The target was a winged helix-turn-helix transcriptional regulator from Alphaproteobacteria.

Target sequence: MLDPTLAALSDPNRRAILARLAEGEATVAEIAAPLPISQPAVSHHLKVLEEAGLILRRVDGQRRPCRIAPDALAPLEAWITRLRSAMEHNYQHLDAILAEAPEGD

Starting nanobody, numbered sequentially: QVQLVESGGGLVQAGGSLRLSCAASGNISKEKVYGWYRQTPGSQRELVATIGYDAGDDAGNTNYVDSVKGRFTISGDNAKNTVYLQMSSLKPEDTAVYYCNLDQFDEDDGSEYDYWGQGTQVTVSS

A model of the two together, with the target as the first chain:
Amino acid sequence: MLDPTLAALSDPNRRAILARLAEGEATVAEIAAPLPISQPAVSHHLKVLEEAGLILRRVDGQRRPCRIAPDALAPLEAWITRLRSAMEHNYQHLDAILAEAPEGD
Amino acid sequence: QVQLVESGGGLVQAGGSLRLSCAASGNISKEKVYGWYRQTPGSQRELVATIGYDAGDDAGNTNYVDSVKGRFTISGDNAKNTVYLQMSSLKPEDTAVYYCNLDQFDEDDGSEYDYWGQGTQVTVSS
Repeated sequence: MLDPTLAALSDPNRRAILARLAEGEATVAEIAAPLPISQPAVSHHLKVLEEAGLILRRVDGQRRPCRIAPDALAPLEAWITRLRSAMEHNYQHLDAILAEAPEGD
Repeated sequence: QVQLVESGGGLVQAGGSLRLSCAASGNISKEKVYGWYRQTPGSQRELVATIGYDAGDDAGNTNYVDSVKGRFTISGDNAKNTVYLQMSSLKPEDTAVYYCNLDQFDEDDGSEYDYWGQGTQVTVSS
């Protein structure tokens, strides 16, 4: 799950699409309107995002609004959390060492 | 109202090549994206490549997933509503049923129409 998420996020257009979807769900046309890429190009990026589990689509008549999937970023958050916890542990260990450092006398 | 018919699948040795075709018939929009997907038993369908067409422009814009870049080429003849997938340097892991997909767009109102073909089997022997 982490690798597909990172691959999907590596493209600036896909990050811009996700930023738009963070404001609310949108159709291909609504996503493409403010971007310098066409509806077919947006559609391709949405297929990549959907395959990575980052977005969901629903059918509403002839519209297919997209939204960010619940827990879409969970694999990335889990990985970042593990890194931060390890770094915090190392800082606490360093603090203990520094607190034991000899005082000049 | 739209039908997609895939062809060109078959058995090929690793390192070999195949060319898949997808012919679309019916009411085909000017703004559209053709896609090739593939699926193995027990797995979800995965995207392979797309070719998108803007209204008034017969030059297709192609995109590929990383696993096939440099090996597969999607192309199309927009006047004939036909797209192709040229597969080269085939590996046993490319063995799958390949599906043609068409997404069509109404430029003004955001309507989308989604169509799929029946699939064509590609088998790559080691």

Nothing was measured: every structure and every effect on binding was predicted by a model.

The first candidate had tryptophan in place of Tyr113, a CDR3 residue that lay against target Gln62 and hydrogen-bonded to it. Carrying this replacement, the binder was predicted to bind better than the starting design. The tryptophan only grazed Gln62, but binder Glu31 and Asp103 gained hydrogen bonds to target Gln39 and Ser43, so the benefit may have been indirect. This candidate became the reference for comparison.

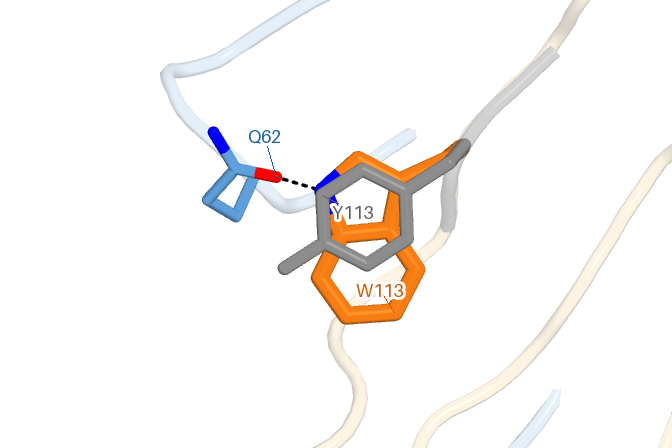
Tryptophan in place of Tyr113 near target Gln62, with the old side chain gray, the new one orange and target residues blue. Throughout, dashed lines are the polar contacts of just the one model drawn; the discussion ignores those that don't recur across predictions.

Next came phenylalanine in place of Tyr53 (CDR2), with isoleucine for Phe105 and leucine for Asp106 (both CDR3). Phe105 had rested on target Val28, Gln39, Pro40 and Ser43, while the other two scarcely reached the target. The variant showed a large loss of predicted affinity. No reliable pose emerged, though losing the broad ring at 105 was a plausible cause.

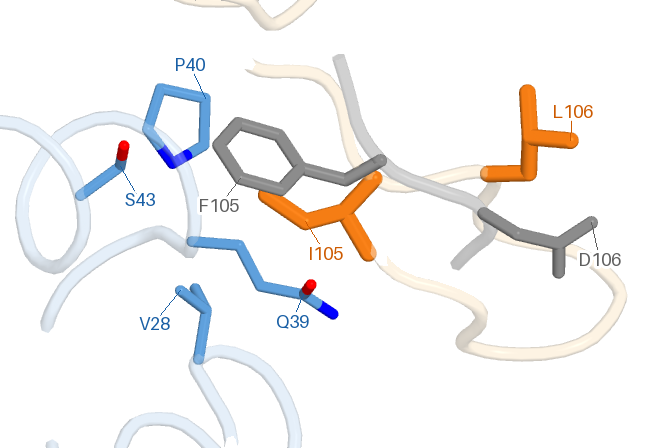
Isoleucine at 105 and leucine at 106, with target Val28, Gln39, Pro40 and Ser43.

Another candidate combined tyrosine in place of Val33, glutamine for Asp109 and tyrosine for Trp113. Val33, in CDR1, had sat against target Pro40; the others brushed target Arg63 and Gln62, respectively. The modelled complex held together far less tightly than the reference, and its geometry was uncertain. A ring may have been too bulky for the valine's space.

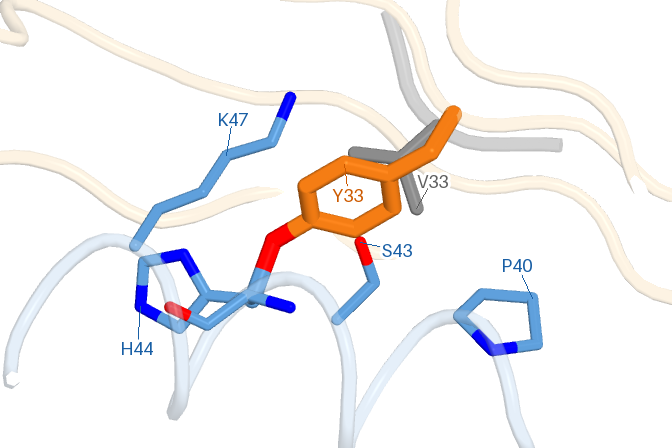
Tyrosine at 33, with target Pro40, Ser43, His44 and Lys47.

Within CDR3, glutamate was put in place of Gln104, serine for Asp109 and aspartate for Gly110. Gln104 had made no lasting contact, Asp109 had grazed target Arg63, and Gly110 had grazed target Ala29 and Gln62. The model indicated improved binding. Asp110 lay against target Thr27 and formed a salt bridge with Arg63, which perhaps outweighed its closeness to the target's negative Glu30. Glu104 stayed clear of the target, and Ser109 just reached Ala29. All three entered the reference, their separate contributions unknown.

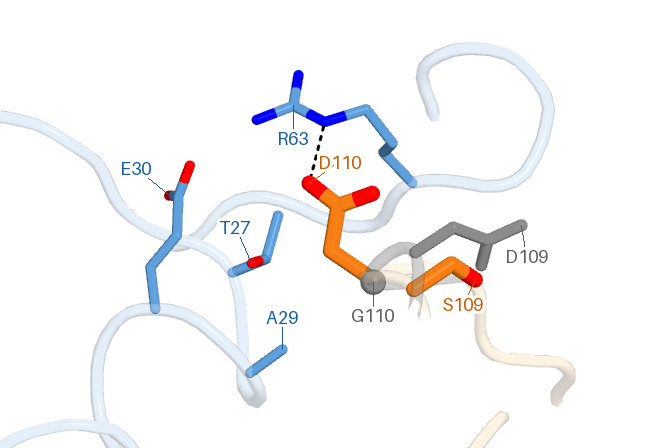
Aspartate at 110 and serine at 109, with target Thr27, Ala29, Glu30 and Arg63.

Glycine was then tried in place of Asp114, a CDR3 residue salt-bridged to target Arg64. Relative to the reference, this weakened the predicted association. The glycine kept no stable contact, and the pose shifted. Binder Asp103 gained a salt bridge to target Arg57, but this apparently did not repay the lost charge pair.

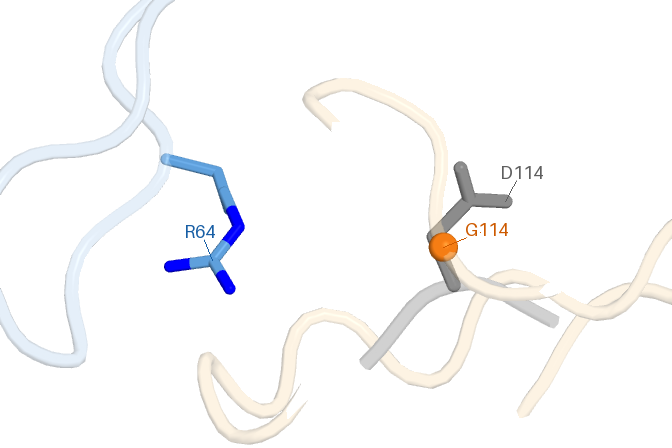
Glycine at 114, with target Arg64.

The following candidate had aspartate in place of Tyr53, methionine for Asp103 and tyrosine for Phe105. Beside the contacts of Phe105 and the light touch of Tyr53 on target Pro40, Asp103 of CDR3 had supplied a hydrogen bond to target Ser43 and a salt bridge to Lys47. Its computed binding was judged far worse, and no dependable pose was found. Methionine cannot pair with a lysine's charge, which may have contributed.

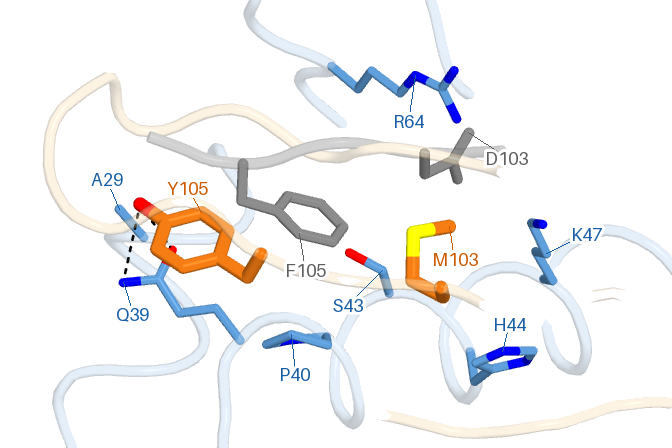
Tyrosine at 105 and methionine at 103, with target residues including Pro40, Ser43 and Lys47.

Two of those positions changed again, with glutamate in place of Asp103, the partner of target Ser43 and Lys47, and leucine in place of Phe105. So altered, the binder was predicted to bind far worse than the reference. Glu103 kept both partners and added a salt bridge to target Arg57, whereas Leu105 kept target Gln39 and Pro40 but lost Val28 and Ser43. Binder Glu31 and Asp106 also lost hydrogen bonds to Gln39. An extra charge pair seemingly could not offset these losses.

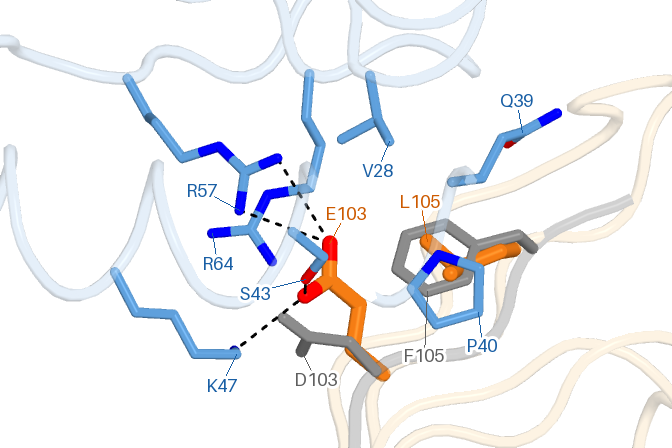
Leucine at 105 and glutamate at 103, with target residues including Val28, Ser43, Lys47 and Arg57.

Asparagine in place of Gly52 (CDR2) was combined with asparagine for Asp106 and alanine for Asp110. Gly52 had skimmed target Pro40, Asp106 had made a backbone hydrogen bond with target Gln39, and Asp110 had paired with target Arg63. Predicted affinity fell steeply, leaving no trustworthy pose. Removing the salt bridge or crowding the glycine's position could each have been responsible.

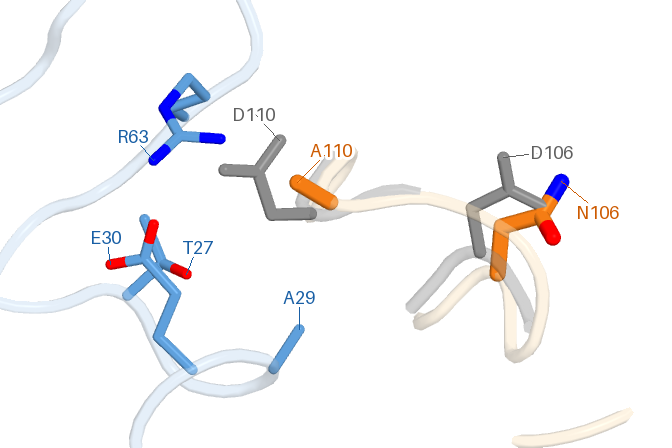
Alanine at 110 and asparagine at 106, with target Thr27, Ala29, Glu30 and Arg63.

Serine in place of Phe105, histidine for Trp113 and tyrosine for Asp114 made up the next candidate. In the reference, these residues met the target's Val28 and Pro40 patch, Gln62 and Arg64, respectively. The complex was predicted to be far less tight, and the binder could not be placed with confidence. Shrinking two aromatic side chains while removing a charge probably cost too much together.

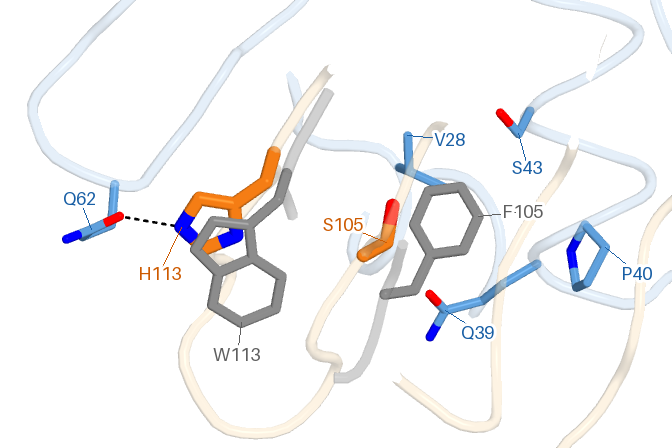
Serine at 105 and histidine at 113, with target Val28, Gln39, Pro40, Ser43 and Gln62.

In CDR1 and CDR2, arginine was put in place of Glu31, arginine for Tyr53 and glutamate for Asp54. Glu31 had hydrogen-bonded to target Gln39 and, more firmly than Tyr53, touched Pro40; Asp54 had hydrogen-bonded to target Ser38. The model reported severely impaired binding. Arg31 kept the Gln39 bond but left Pro40, as did binder Phe105. Arg53 still grazed the proline, and Glu54 traded Ser38 for it. The longer side chains may have disturbed the fit there.

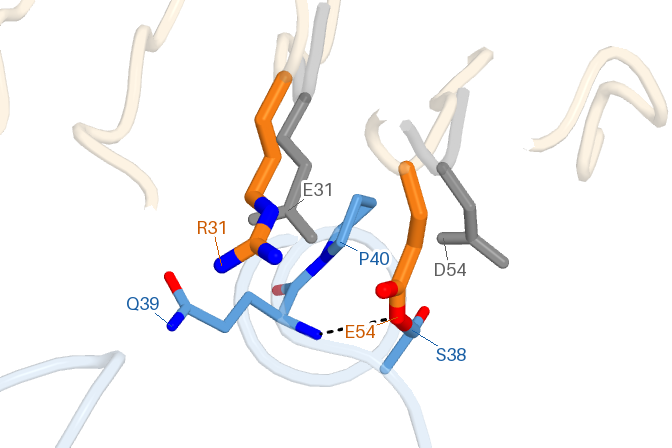
Arginine at 31 and glutamate at 54, with target Ser38, Gln39 and Pro40.

Serine alone was then put in place of Tyr53, which had only skimmed target Pro40. Relative to the reference, the modelled association weakened. Serine skimmed the proline too, so local contacts did not explain the result. Binder Glu31 and Asp106 lost their hydrogen bonds to target Gln39, hinting that the tyrosine supported neighboring loops.

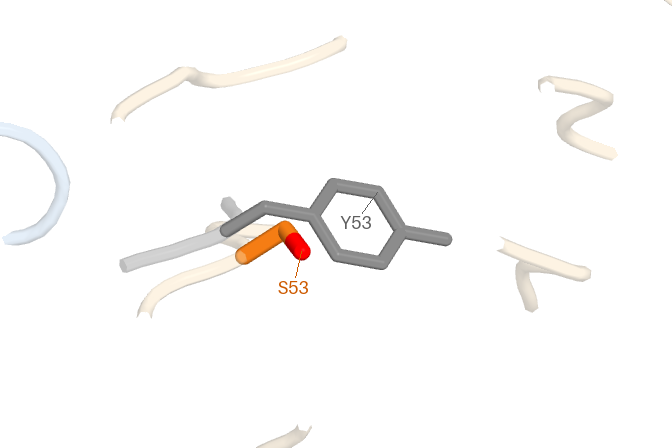
Serine in place of Tyr53, with no target residue near enough to draw.

Threonine in place of Glu31, the partner of target Gln39 and Pro40, came with isoleucine for Glu112. This CDR3 glutamate had formed a salt bridge with target Arg57, shared a backbone hydrogen bond with Gln62 and leaned on Arg64. The variant's predicted binding was judged far worse. Thr31 retained only Pro40, and Ile112 retained everything but the salt bridge, whose loss likely mattered.

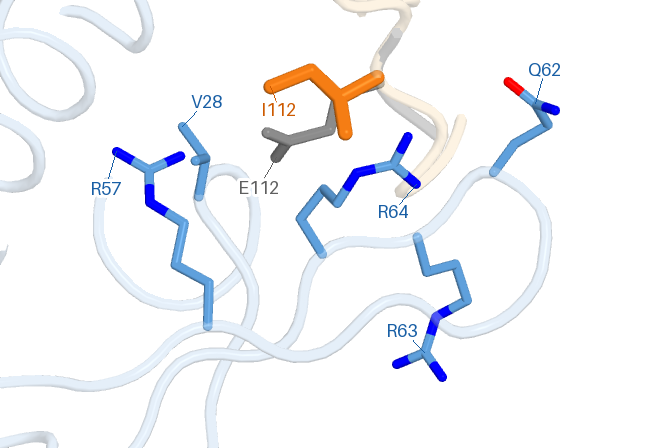
Isoleucine at 112, with target Val28, Arg57, Gln62, Arg63 and Arg64.

Isoleucine returned in place of Phe105, now with alanine for Glu107, a CDR3 residue at the fringe of target Gln39. Carrying both, the binder was expected to bind far worse than the reference. Ala107 still brushed Gln39, but Ile105, like leucine earlier, lost the phenylalanine's contacts with target Val28 and Ser43. An aliphatic side chain seemed unable to span the patch.

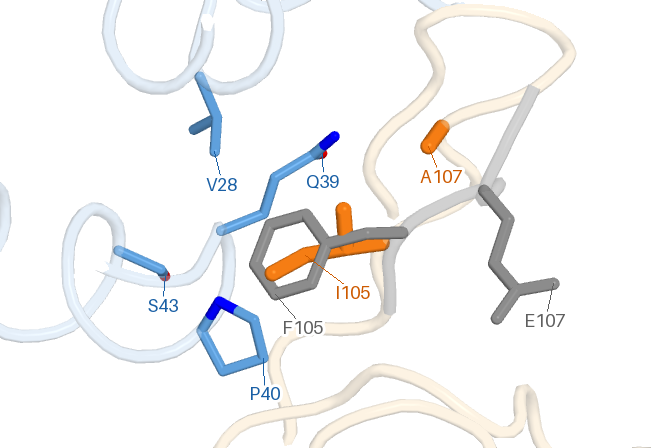
Isoleucine at 105 and alanine at 107, with target Val28, Gln39, Pro40 and Ser43.

Aspartate in place of Glu31 shortened the side chain that had reached target Gln39 and Pro40. The result was a loss of predicted affinity. Asp31 kept Pro40 but not the hydrogen bond to Gln39, and an unpaired charge may have been a poor neighbor for the nonpolar proline.

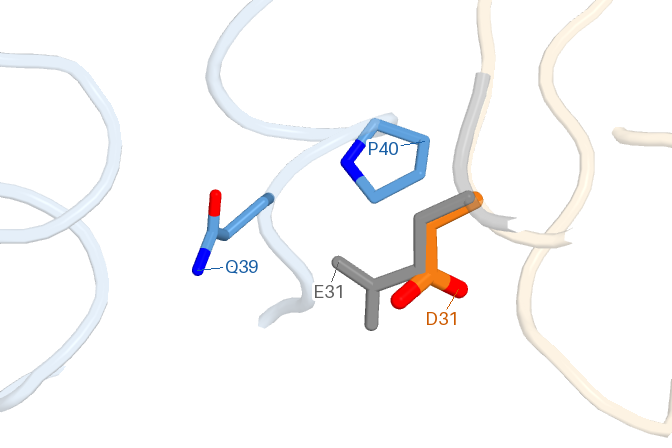
Aspartate at 31, with target Gln39 and Pro40.

Lysine in place of Glu112 reversed the charge that had paired with target Arg57 beside Arg64. The computed complex was far less tight than the reference and had no reliable pose. Repulsion by the two arginines was the likely reason.

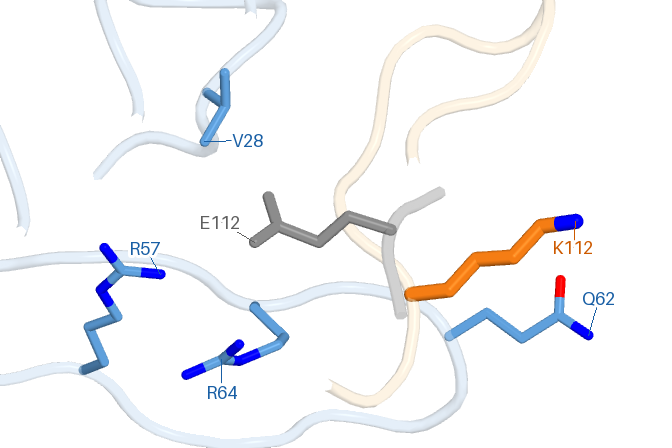
Lysine at 112, with target Val28, Arg57, Gln62 and Arg64.

A further candidate had leucine in place of Asp54, histidine for Phe105 and methionine for Ser109. These residues had respectively bonded to target Ser38, covered its Val28 and Pro40 patch, and grazed its Ala29. The model gave greatly impaired binding and an uncertain placement. Histidine may have been too small and polar for the patch, although its effect was not isolated.

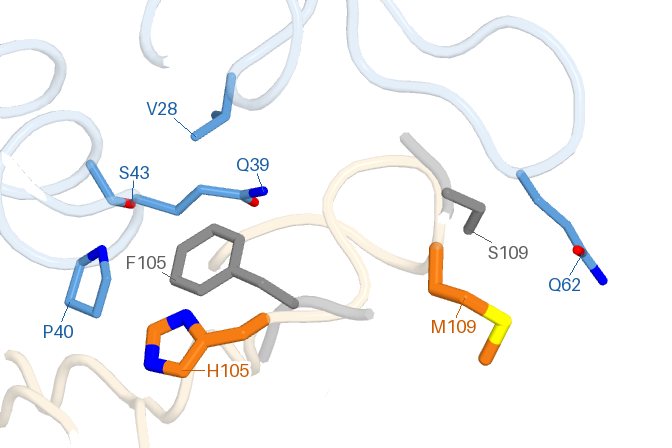
Histidine at 105 and methionine at 109, with target Val28, Gln39, Pro40, Ser43 and Gln62.

Phenylalanine was tried in place of Val33, which in the reference lightly touched target Pro40, Ser43 and Lys47. This single replacement sharply weakened the predicted association, and no convincing pose remained. Like the earlier tyrosine, it suggested that there was no room for a ring against this target helix.

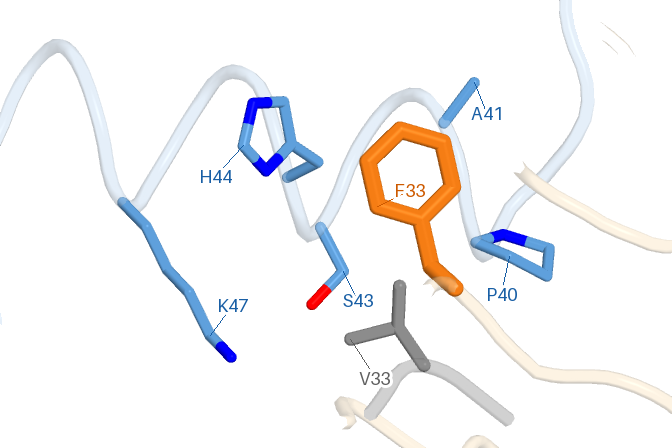
Phenylalanine at 33, with target Pro40, Ala41, Ser43, His44 and Lys47.

Isoleucine in place of Glu31 was paired with tyrosine for Ser111 in CDR3. Glu31 had engaged target Gln39 and Pro40, while Ser111 had scarcely reached target Gln62. Compared with the reference, predicted binding was judged better. Ile31 rested on Pro40, and Tyr111 lay against Gln62 and Arg63. Hydrogen bonds from binder positions 31 and 54 to target Gln39 and Ser38 disappeared, as did an unfavorable approach of framework Glu46 to target Glu51. Better nonpolar contact may have compensated for the lost bonds, though neither replacement could be credited alone. Both joined the reference.

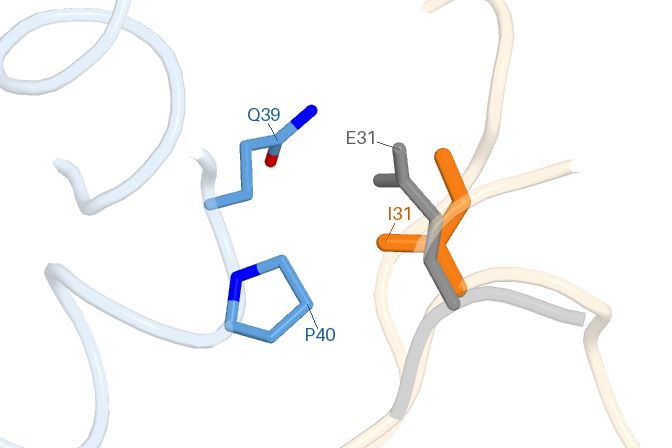
Isoleucine at 31, with target Gln39 and Pro40.

Serine was then put in place of Val33 and leucine in place of Asp54. The valine had rested on target Pro40, and the aspartate had only brushed Ser38 and Pro40. With these, the binder was predicted to bind far worse than the reference, and its pose was unresolved. Serine may have left the proline poorly covered, but the leucine could also have been responsible.

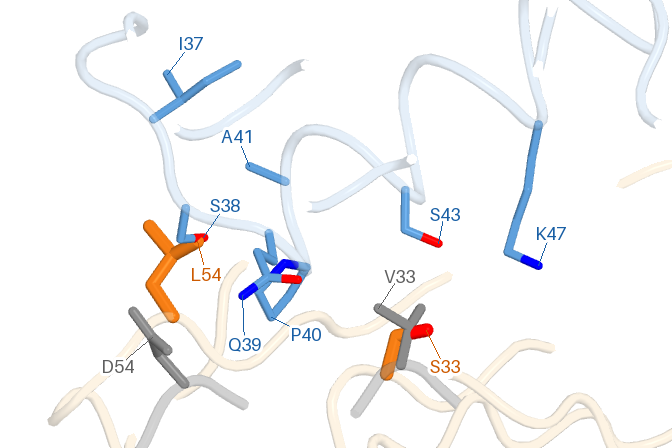
Serine at 33 and leucine at 54, laid onto the earlier design's pose, with target residues including Ser38, Pro40 and Ser43.

The best design overall therefore carried Ile31, Glu104, Ser109, Asp110, Tyr111 and Trp113. It was predicted to bind far better than the starting nanobody, with a confidently modelled interface.

Final sequence: QVQLVESGGGLVQAGGSLRLSCAASGNISKIKVYGWYRQTPGSQRELVATIGYDAGDDAGNTNYVDSVKGRFTISGDNAKNTVYLQMSSLKPEDTAVYYCNLDEFDEDSDYEWDYWGQGTQVTVSS

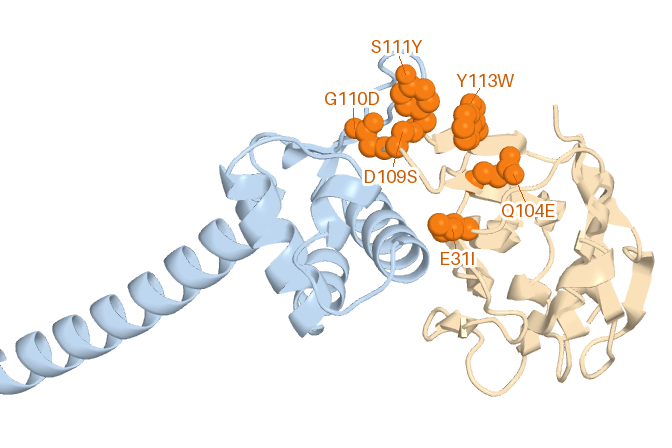
The final complex, with the target pale blue, the binder pale orange and side chains differing from the start as orange spheres.

For this target, the predictions favored acidic CDR3 residues facing its basic ones: binder Asp103, Asp110, Glu112 and Asp114 paired with target Lys47, Arg63, Arg57 and Arg64, respectively. Single replacements supported this directly at 112 and 114. Binder Tyr37, Thr50 and Asn101, never varied, added hydrogen bonds to target His44 or Lys47.

Around target Val28, Pro40 and Ser43, the predictions favored closely fitting nonpolar side chains: isoleucine at binder position 31, valine at 33 and phenylalanine at 105. Every candidate that replaced Phe105 fared far worse, although each carried other changes too. They also favored large aromatics at 111 and 113 against target Gln62, and keeping Tyr53 despite its slight contact. They disfavored rings at 33, aspartate at 31, positive charge at 112 and the removal of paired acids.